The target is Transcription regulator PadR N-terminal domain-containing protein.

Target sequence: MYYVVVVEGGTTVSTQLRKGVIEICVLTMINHKDMYGYEVVEAISKVMDIKESTIYPLLRRLTAESNFETYIVKSEEGPDRKYYKITAEGKEKLKTLVDEWDKFVDDVNSILEVYRKEKMYE

Starting binder: MSIKEEAKEILKKYEKLFKKYEKNGEPASPHEKIDVLEELADFLEKKGYEVEVSEEFIDELYEAKNAEEFFDLLEEFIEEVLKK

In silico complex, binder last:
């Protein structure tokens, strides 16, 4: 259980600190193809432990910010399904966030090289 | 029909369906519950209301013990939205 919520004496750190990263993940999956909310949860859950209750407000917020548009697919029985489609604004936001993430990772890796080079010569 | 009555009509349809699921031993899934919330939220937004949905509220919906409690929570949600 890789991202089990740690409840004894503390709050889960990885889930609460990753909201910005989760936003990148949501934008990425919907950029790949149109999805309804459960599909987004399933797609991301293959990689990390997340709750649908975390994803849905993000979907609503990103849509309100014009990063997604939506359309309805009728259901034969049960509620209709709302699909999310990435907009041009959403694609631009995704590119910005990915570029910022890549720079952050590069910066951290540059510092870690100090450690790795020291280990190599020991 | 008032906006409140129209919103409640959306819920009545799905409450009958979810109660049927429970009688069959197959209660509604989390994603079916969210789909109802989304349809309700869309309706209210189209009527000009600002609809805020928090992670806490969705967790509360998931903790509802049965269809009756779930739809009672959604009726309270309608009231809160319409007050704004």
């Amino acid at each position: 259980m890789y991202y089990v919520v740690v409840v004894e004496g503390g709050t889960t750190v990885s889930t609460q600190l990753r909201k910005g990263v989760i936003e990148i993940c949501v934008l990425t999956m919907i950029n790949h193809k149109d999805m309804y909310g459960y599909e987004v949860v399933e797609a991301i859950s293959k990689v990390m432990d997340i709750k649908e209750s975390t994803i849905y407000p993000l979907l609503r917020r990103l849509t309100a910010e014009s990063n997604f548009e939506t359309y309805i697919v009728k259901s034969e029985e049960g509620p209709d399904r709302k699909y999310y489609k990435i907009t041009a604004e959403g694609k631009e936001k995704l590119k910005t966030l990915v570029d910022e993430w890549d720079k952050f990772v590069d910066d951290v890796n540059s510092i870690l090289e100090v450690y790795r080079k020291e280990k190599m010569y020991e | 029909m008032s906006i409140k009555e129209e919103a409640k009509e959306i819920l009545k349809k799905y409450e009958k369906l979810f109660k049927k699921y429970e009688k069959n031993g197959e209660p509604a899934s989390p994603h079916e519950k969210i789909d109802v919330l989304e349809e309700l939220a869309d309706f209210l937004e189209k009527k000009g209301y600002e609809v805020e949905v928090s992670e806490e509220f969705i967790d509360e919906l998931y903790e509802a013990k049965n269809a009756e409690e779930f739809f009672d929570l959604l009726e309270e949600f309608i009231e809160e939205v319409l007050k704004k």

Every structure and outcome here is a computed prediction, and none comes from measurement.

Problem: Is I58->S predicted to bind worse than its parent, the starting design?

Solution: Yes, far worse. In the binder's third helix, I58 rests against target S53, Y56 and P57. With serine, no reliable binding arrangement emerges, suggesting that this patch needs nonpolar cover.

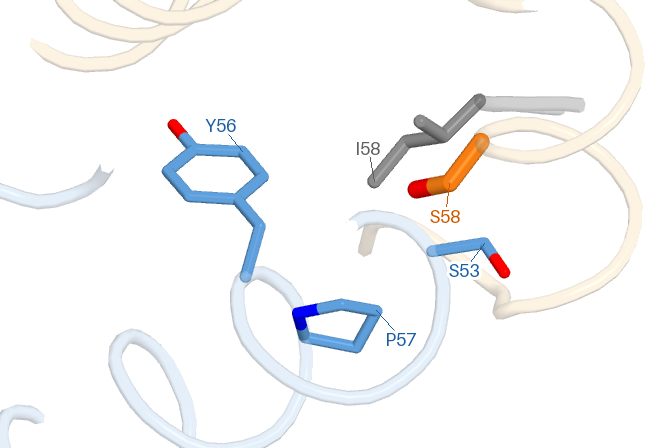
I58->S beside target S53, Y56 and P57, with the old side chain gray, the new orange and target residues blue. These views use one predicted model apiece and draw its polar contacts as dashes; only those that persist from model to model count as bonds in the text.

Problem: Does I34->V + L37->F + E55->S make a better predicted binder?

Solution: No, it is about the same. In helix 2, V34 still meets target Y56, while F37 loses that contact. In helix 3, S55 keeps target S53 but gives up the salt bridge to K51 and hydrogen bond to T54. The contacts do not explain why these losses cost so little.

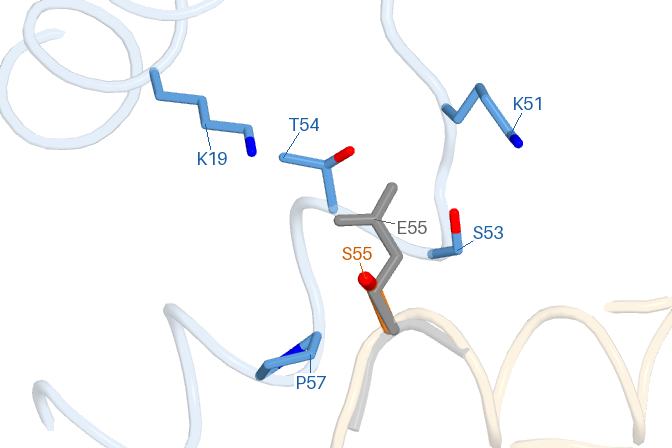
E55->S near target K51, S53 and T54.

Problem: Suppose we might order D35->S + L37->I + E55->L. Should we expect better or worse binding than the parent's?

Solution: Much worse, with no dependable placement on the target. The original residues touch target P79, Y56 and the K51 region, respectively. Leucine cannot replace glutamate's polar bonds, but the previous variant loses those too, so the culprit is unclear.

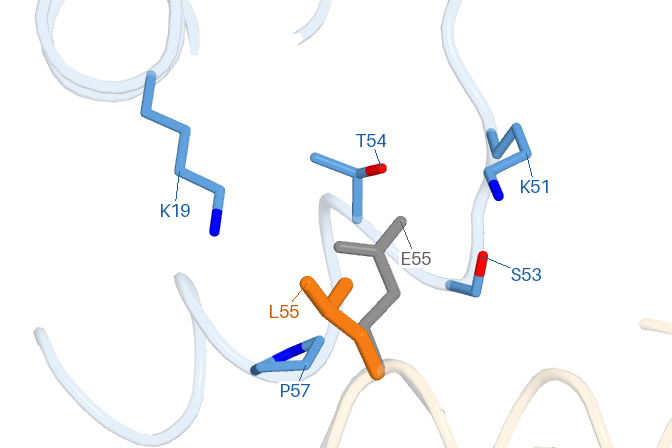
E55->L laid onto the parent's pose, near target K51, S53 and T54.

Problem: With I34->K + D35->V + A41->E, is the binder predicted to become less sticky?

Solution: Yes, far less, and no convincing complex forms. These helix 2 positions lie by target Y56, P79 and, marginally, R60. Putting a charge where isoleucine meets the tyrosine ring may be costly, though no swap is isolated.

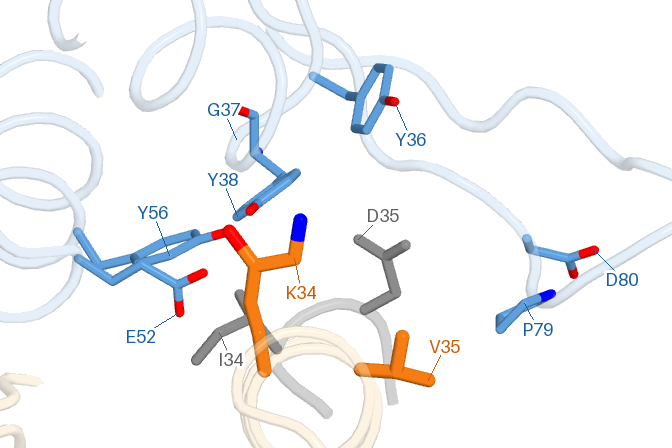
D35->V and I34->K near target Y38, Y56 and P79.

Problem: Is I58->V expected to bind worse than the parent?

Solution: No, they are comparable. Valine retains target S53 while losing Y56 and P57. Set beside serine, it suggests that nonpolar character matters more here than reach.

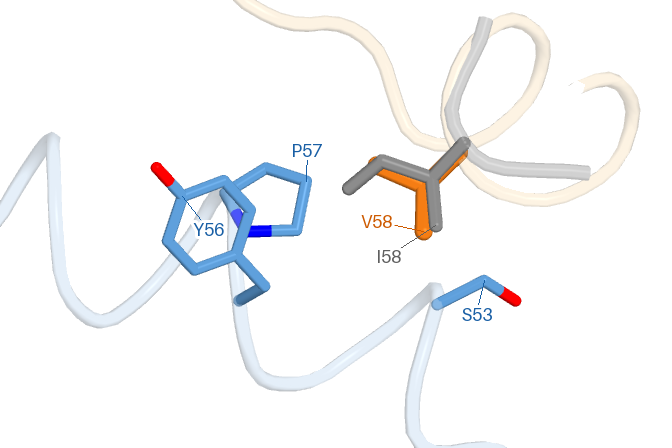
I58->V beside target S53, Y56 and P57.

Problem: Does D35->E improve predicted binding?

Solution: No, it makes little difference. Both acids lie against target P79, and the extra length adds no contact. The starting design remains the parent.

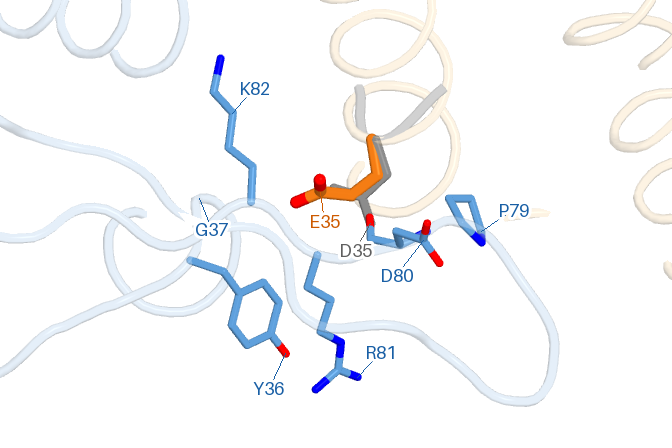
D35->E near target P79, D80 and K82.

Problem: Before ordering Y21->W + D35->E + Y62->F, should we expect stronger or weaker binding?

Solution: Stronger, and this becomes the parent. In helix 1, Y21 only grazes target loop residues E77 and G78, whereas the larger tryptophan lies against both and hydrogen-bonds to E77. Binder E35 now reaches the backbone of target K82. In helix 3, F62 loses a hydrogen bond to target E52 but touches both E52 and S53. Since D35->E alone is neutral, the gain probably involves the aromatic swaps or the combination.

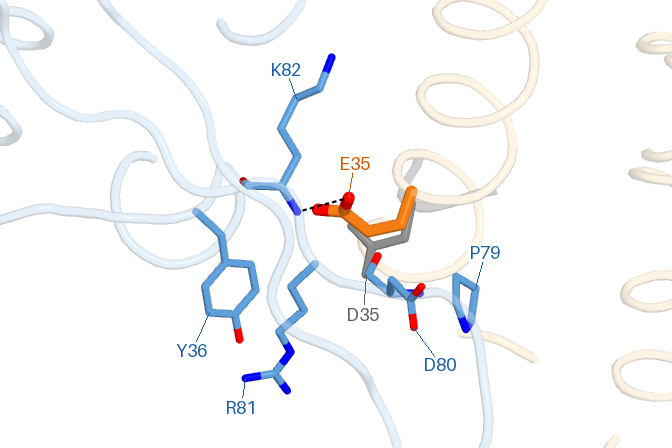
D35->E near target P79, R81 and K82.

Problem: Does E38->M make the modelled binder less sticky?

Solution: No, stickier, and the swap is carried forward. In helix 2, E38 forms salt bridges with target R60 and K82. Methionine surrenders both but still leans on R60. Binder E45 and D42 pair with those charges, so a flexible nonpolar chain may serve better than another acid, which is costly to strip of water.

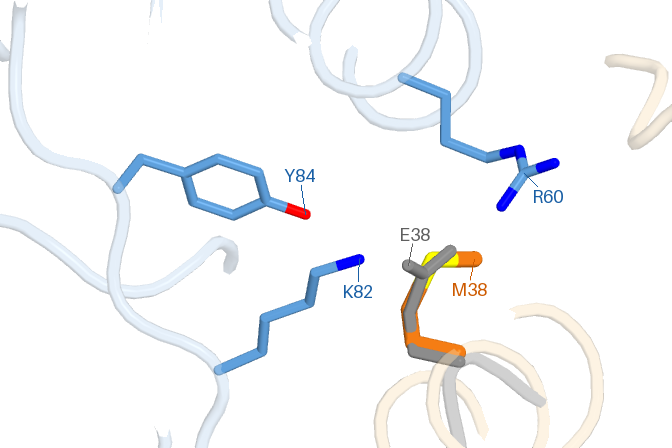
E38->M among target R60, K82 and Y84.

Problem: Is W21->T + I34->L + F62->Y worse in predicted binding than the new parent?

Solution: Yes, much worse, with no trustworthy pose. The parent's residues meet target E77 and G78, Y56, and E52, respectively. Losing tryptophan's broad ring is a plausible cause, but the other swaps may contribute.

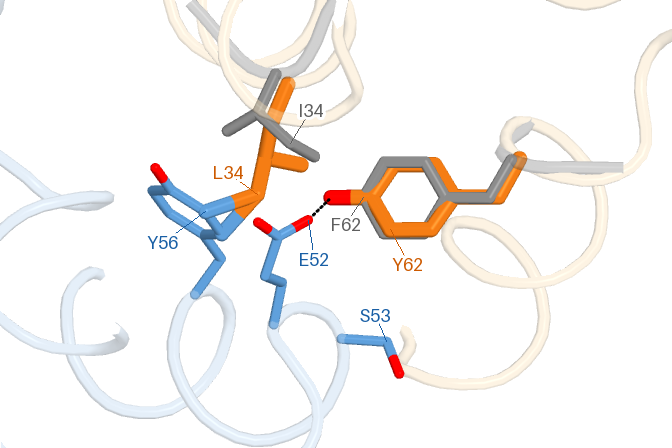
F62->Y and I34->L near target E52, S53 and Y56.

Problem: Does F18->I yield a better binder in the prediction?

Solution: No, a far worse one. From helix 1, F18 presses on target P79, a contact isoleucine fails to hold. Binder E35 also loses its hydrogen bond to target K82, and new contacts with target Y56 and R60 do not compensate. A flat aromatic face probably suits the proline ring.

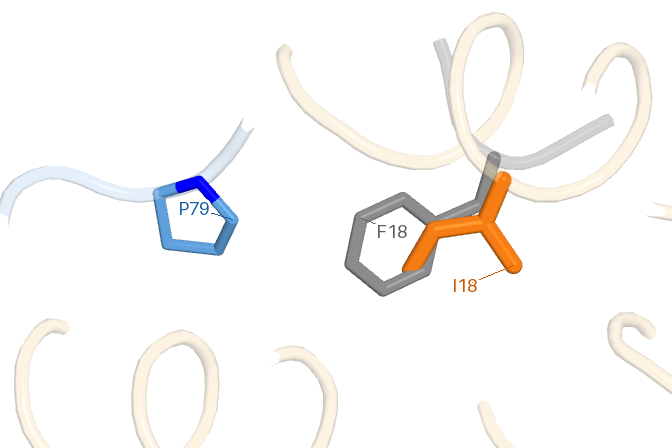
F18->I beside target P79.

Problem: If we order E32->H, should binding be expected to rise or fall?

Solution: Neither, and the parent stays. Both side chains touch target P79 from helix 2, suggesting that this contact does not require a negative charge.

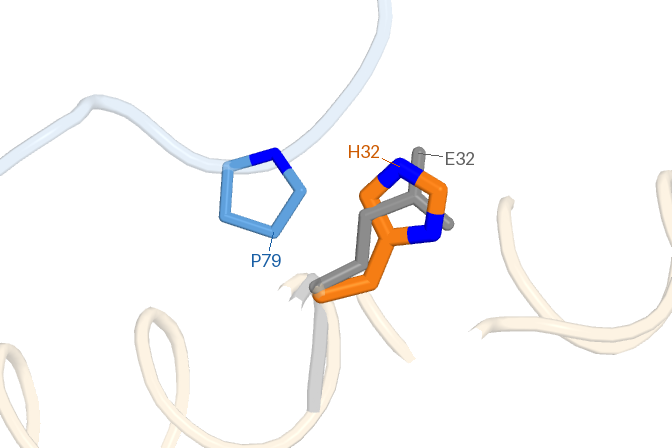
E32->H beside target P79.

Problem: Does F18->W + E35->Q + D42->E reduce predicted stickiness?

Solution: Yes, greatly. Binder E42 preserves the salt bridge to target K82, but Q35 loses the bond to that residue's backbone, and W18 leaves target P79. Binder W21 and E32 also lose hold of the target loop. Aromatic character alone may be insufficient at position 18, although the swaps cannot be separated.

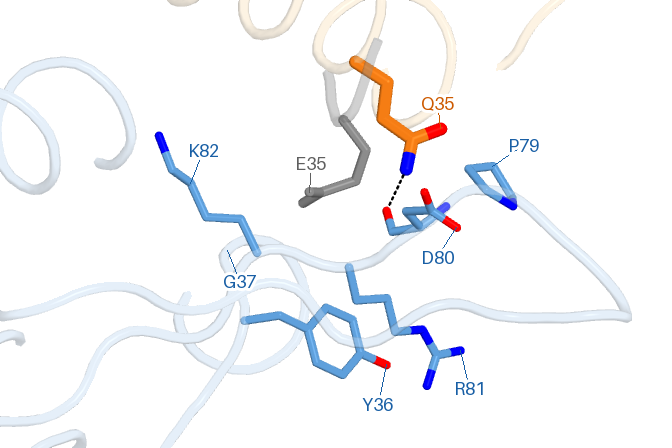
E35->Q near target P79, R81 and K82.

Problem: Is L17->S + W21->Y + E45->G computed to bind worse than the parent?

Solution: Yes, far worse, and its placement becomes uncertain. Binder L17 and W21 cover the target loop around G78, while E45 in helix 2 pairs with target R60. Shrinking all three may weaken both patches, and glycine may also loosen the helix.

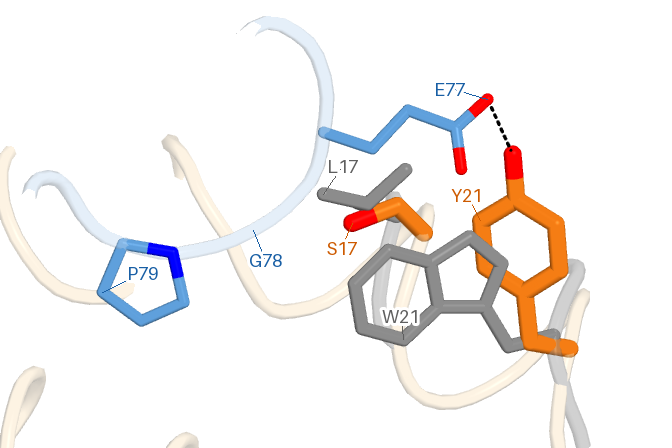
W21->Y and L17->S near target E77, G78 and P79.

Problem: Does E35->V make a better predicted binder?

Solution: No, a much worse one. Valine still touches target P79, but its side chain cannot hydrogen-bond to the K82 backbone. Binder F18 and V36 lose target P79, and W21 loses target E77, suggesting that glutamate helps seat the whole loop.

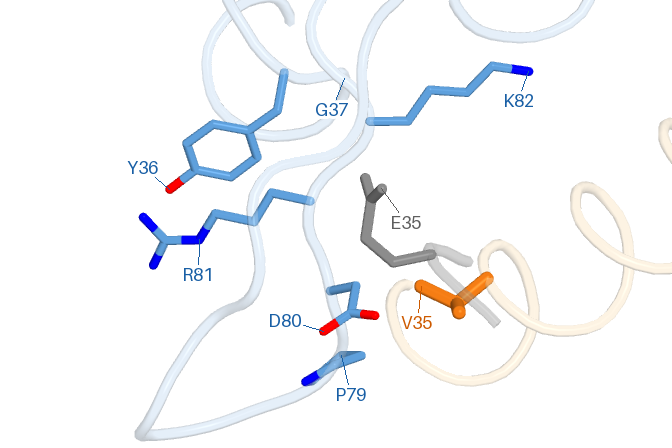
E35->V near target P79, D80 and K82.

Problem: Would ordering F18->R give us better or worse expected binding?

Solution: Far worse. Arginine loses the contact with target P79, binder W21 leaves target E77 and G78, and binder E35 loses its hydrogen bond. As with isoleucine, removing phenylalanine appears to unsettle its neighbours.

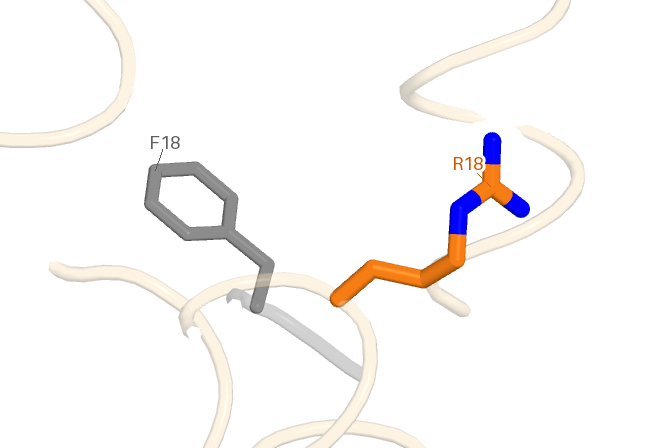
F18->R, with the parent laid onto the variant's pose and no target residue close enough to draw.

Problem: With I34->A, does predicted stickiness drop?

Solution: No, it rises, giving a new parent. Alanine still touches target Y56, binder M38 now joins it there, and binder H31 gains a backbone hydrogen bond with target E52. The smaller side chain may let helix 2 settle closer, although binder E39 now approaches the like-charged target D80.

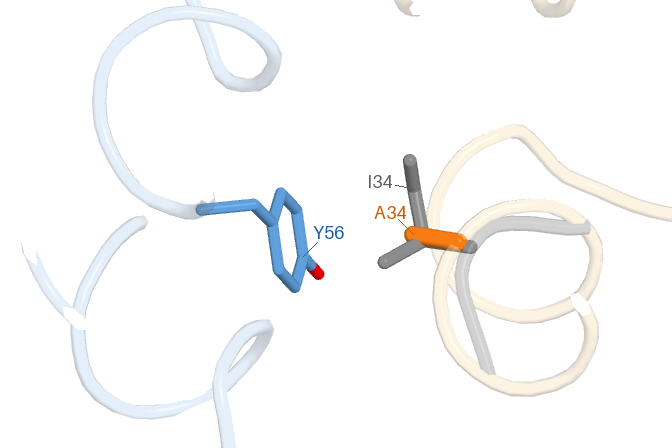
I34->A beside target Y56.

Problem: Is K12->S predicted to bind worse than this parent?

Solution: No, they are comparable, and the swap is not kept. Neither residue makes lasting contact with the target from this helix 1 position.

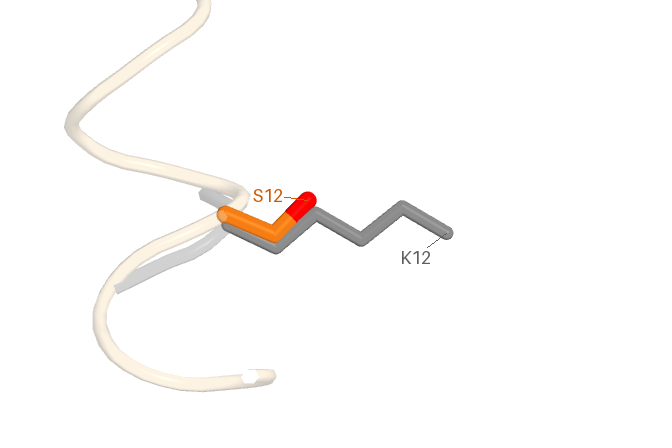
K12->S, with no target residue close enough to draw.

The best design carries Y21->W + I34->A + D35->E + E38->M + Y62->F. It is predicted to bind far better than the start, with a confidently modelled interface.

Final sequence: MSIKEEAKEILKKYEKLFKKWEKNGEPASPHEKAEVLMELADFLEKKGYEVEVSEEFIDELFEAKNAEEFFDLLEEFIEEVLKK

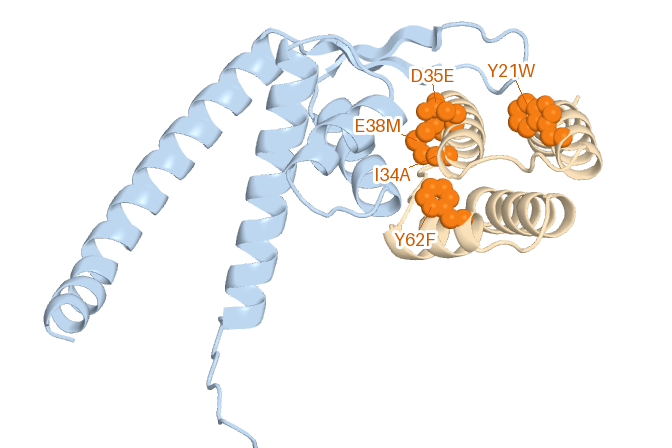
The final complex, with the target pale blue, the binder pale orange and side chains that differ from the start as orange spheres.

The predictions favor a binder that cradles the target's E77 to P79 loop with F18 and W21, supported by Y14, L17 and V36, while its E35 hydrogen-bonds to the target's K82 backbone. Around target Y56 and R60, they favor a small residue at binder position 34 and methionine at 38. Beside target S53, position 58 does best with a nonpolar side chain, either isoleucine or valine.

Binder acids D42, E45, E55 and D59 pair with target K82, R60 and K51, though the E55 bridge appears dispensable in one combination. The predictions argue against serine at binder position 58, valine at 35 and replacing F18, and, less certainly because those swaps come in groups, against shrinking W21.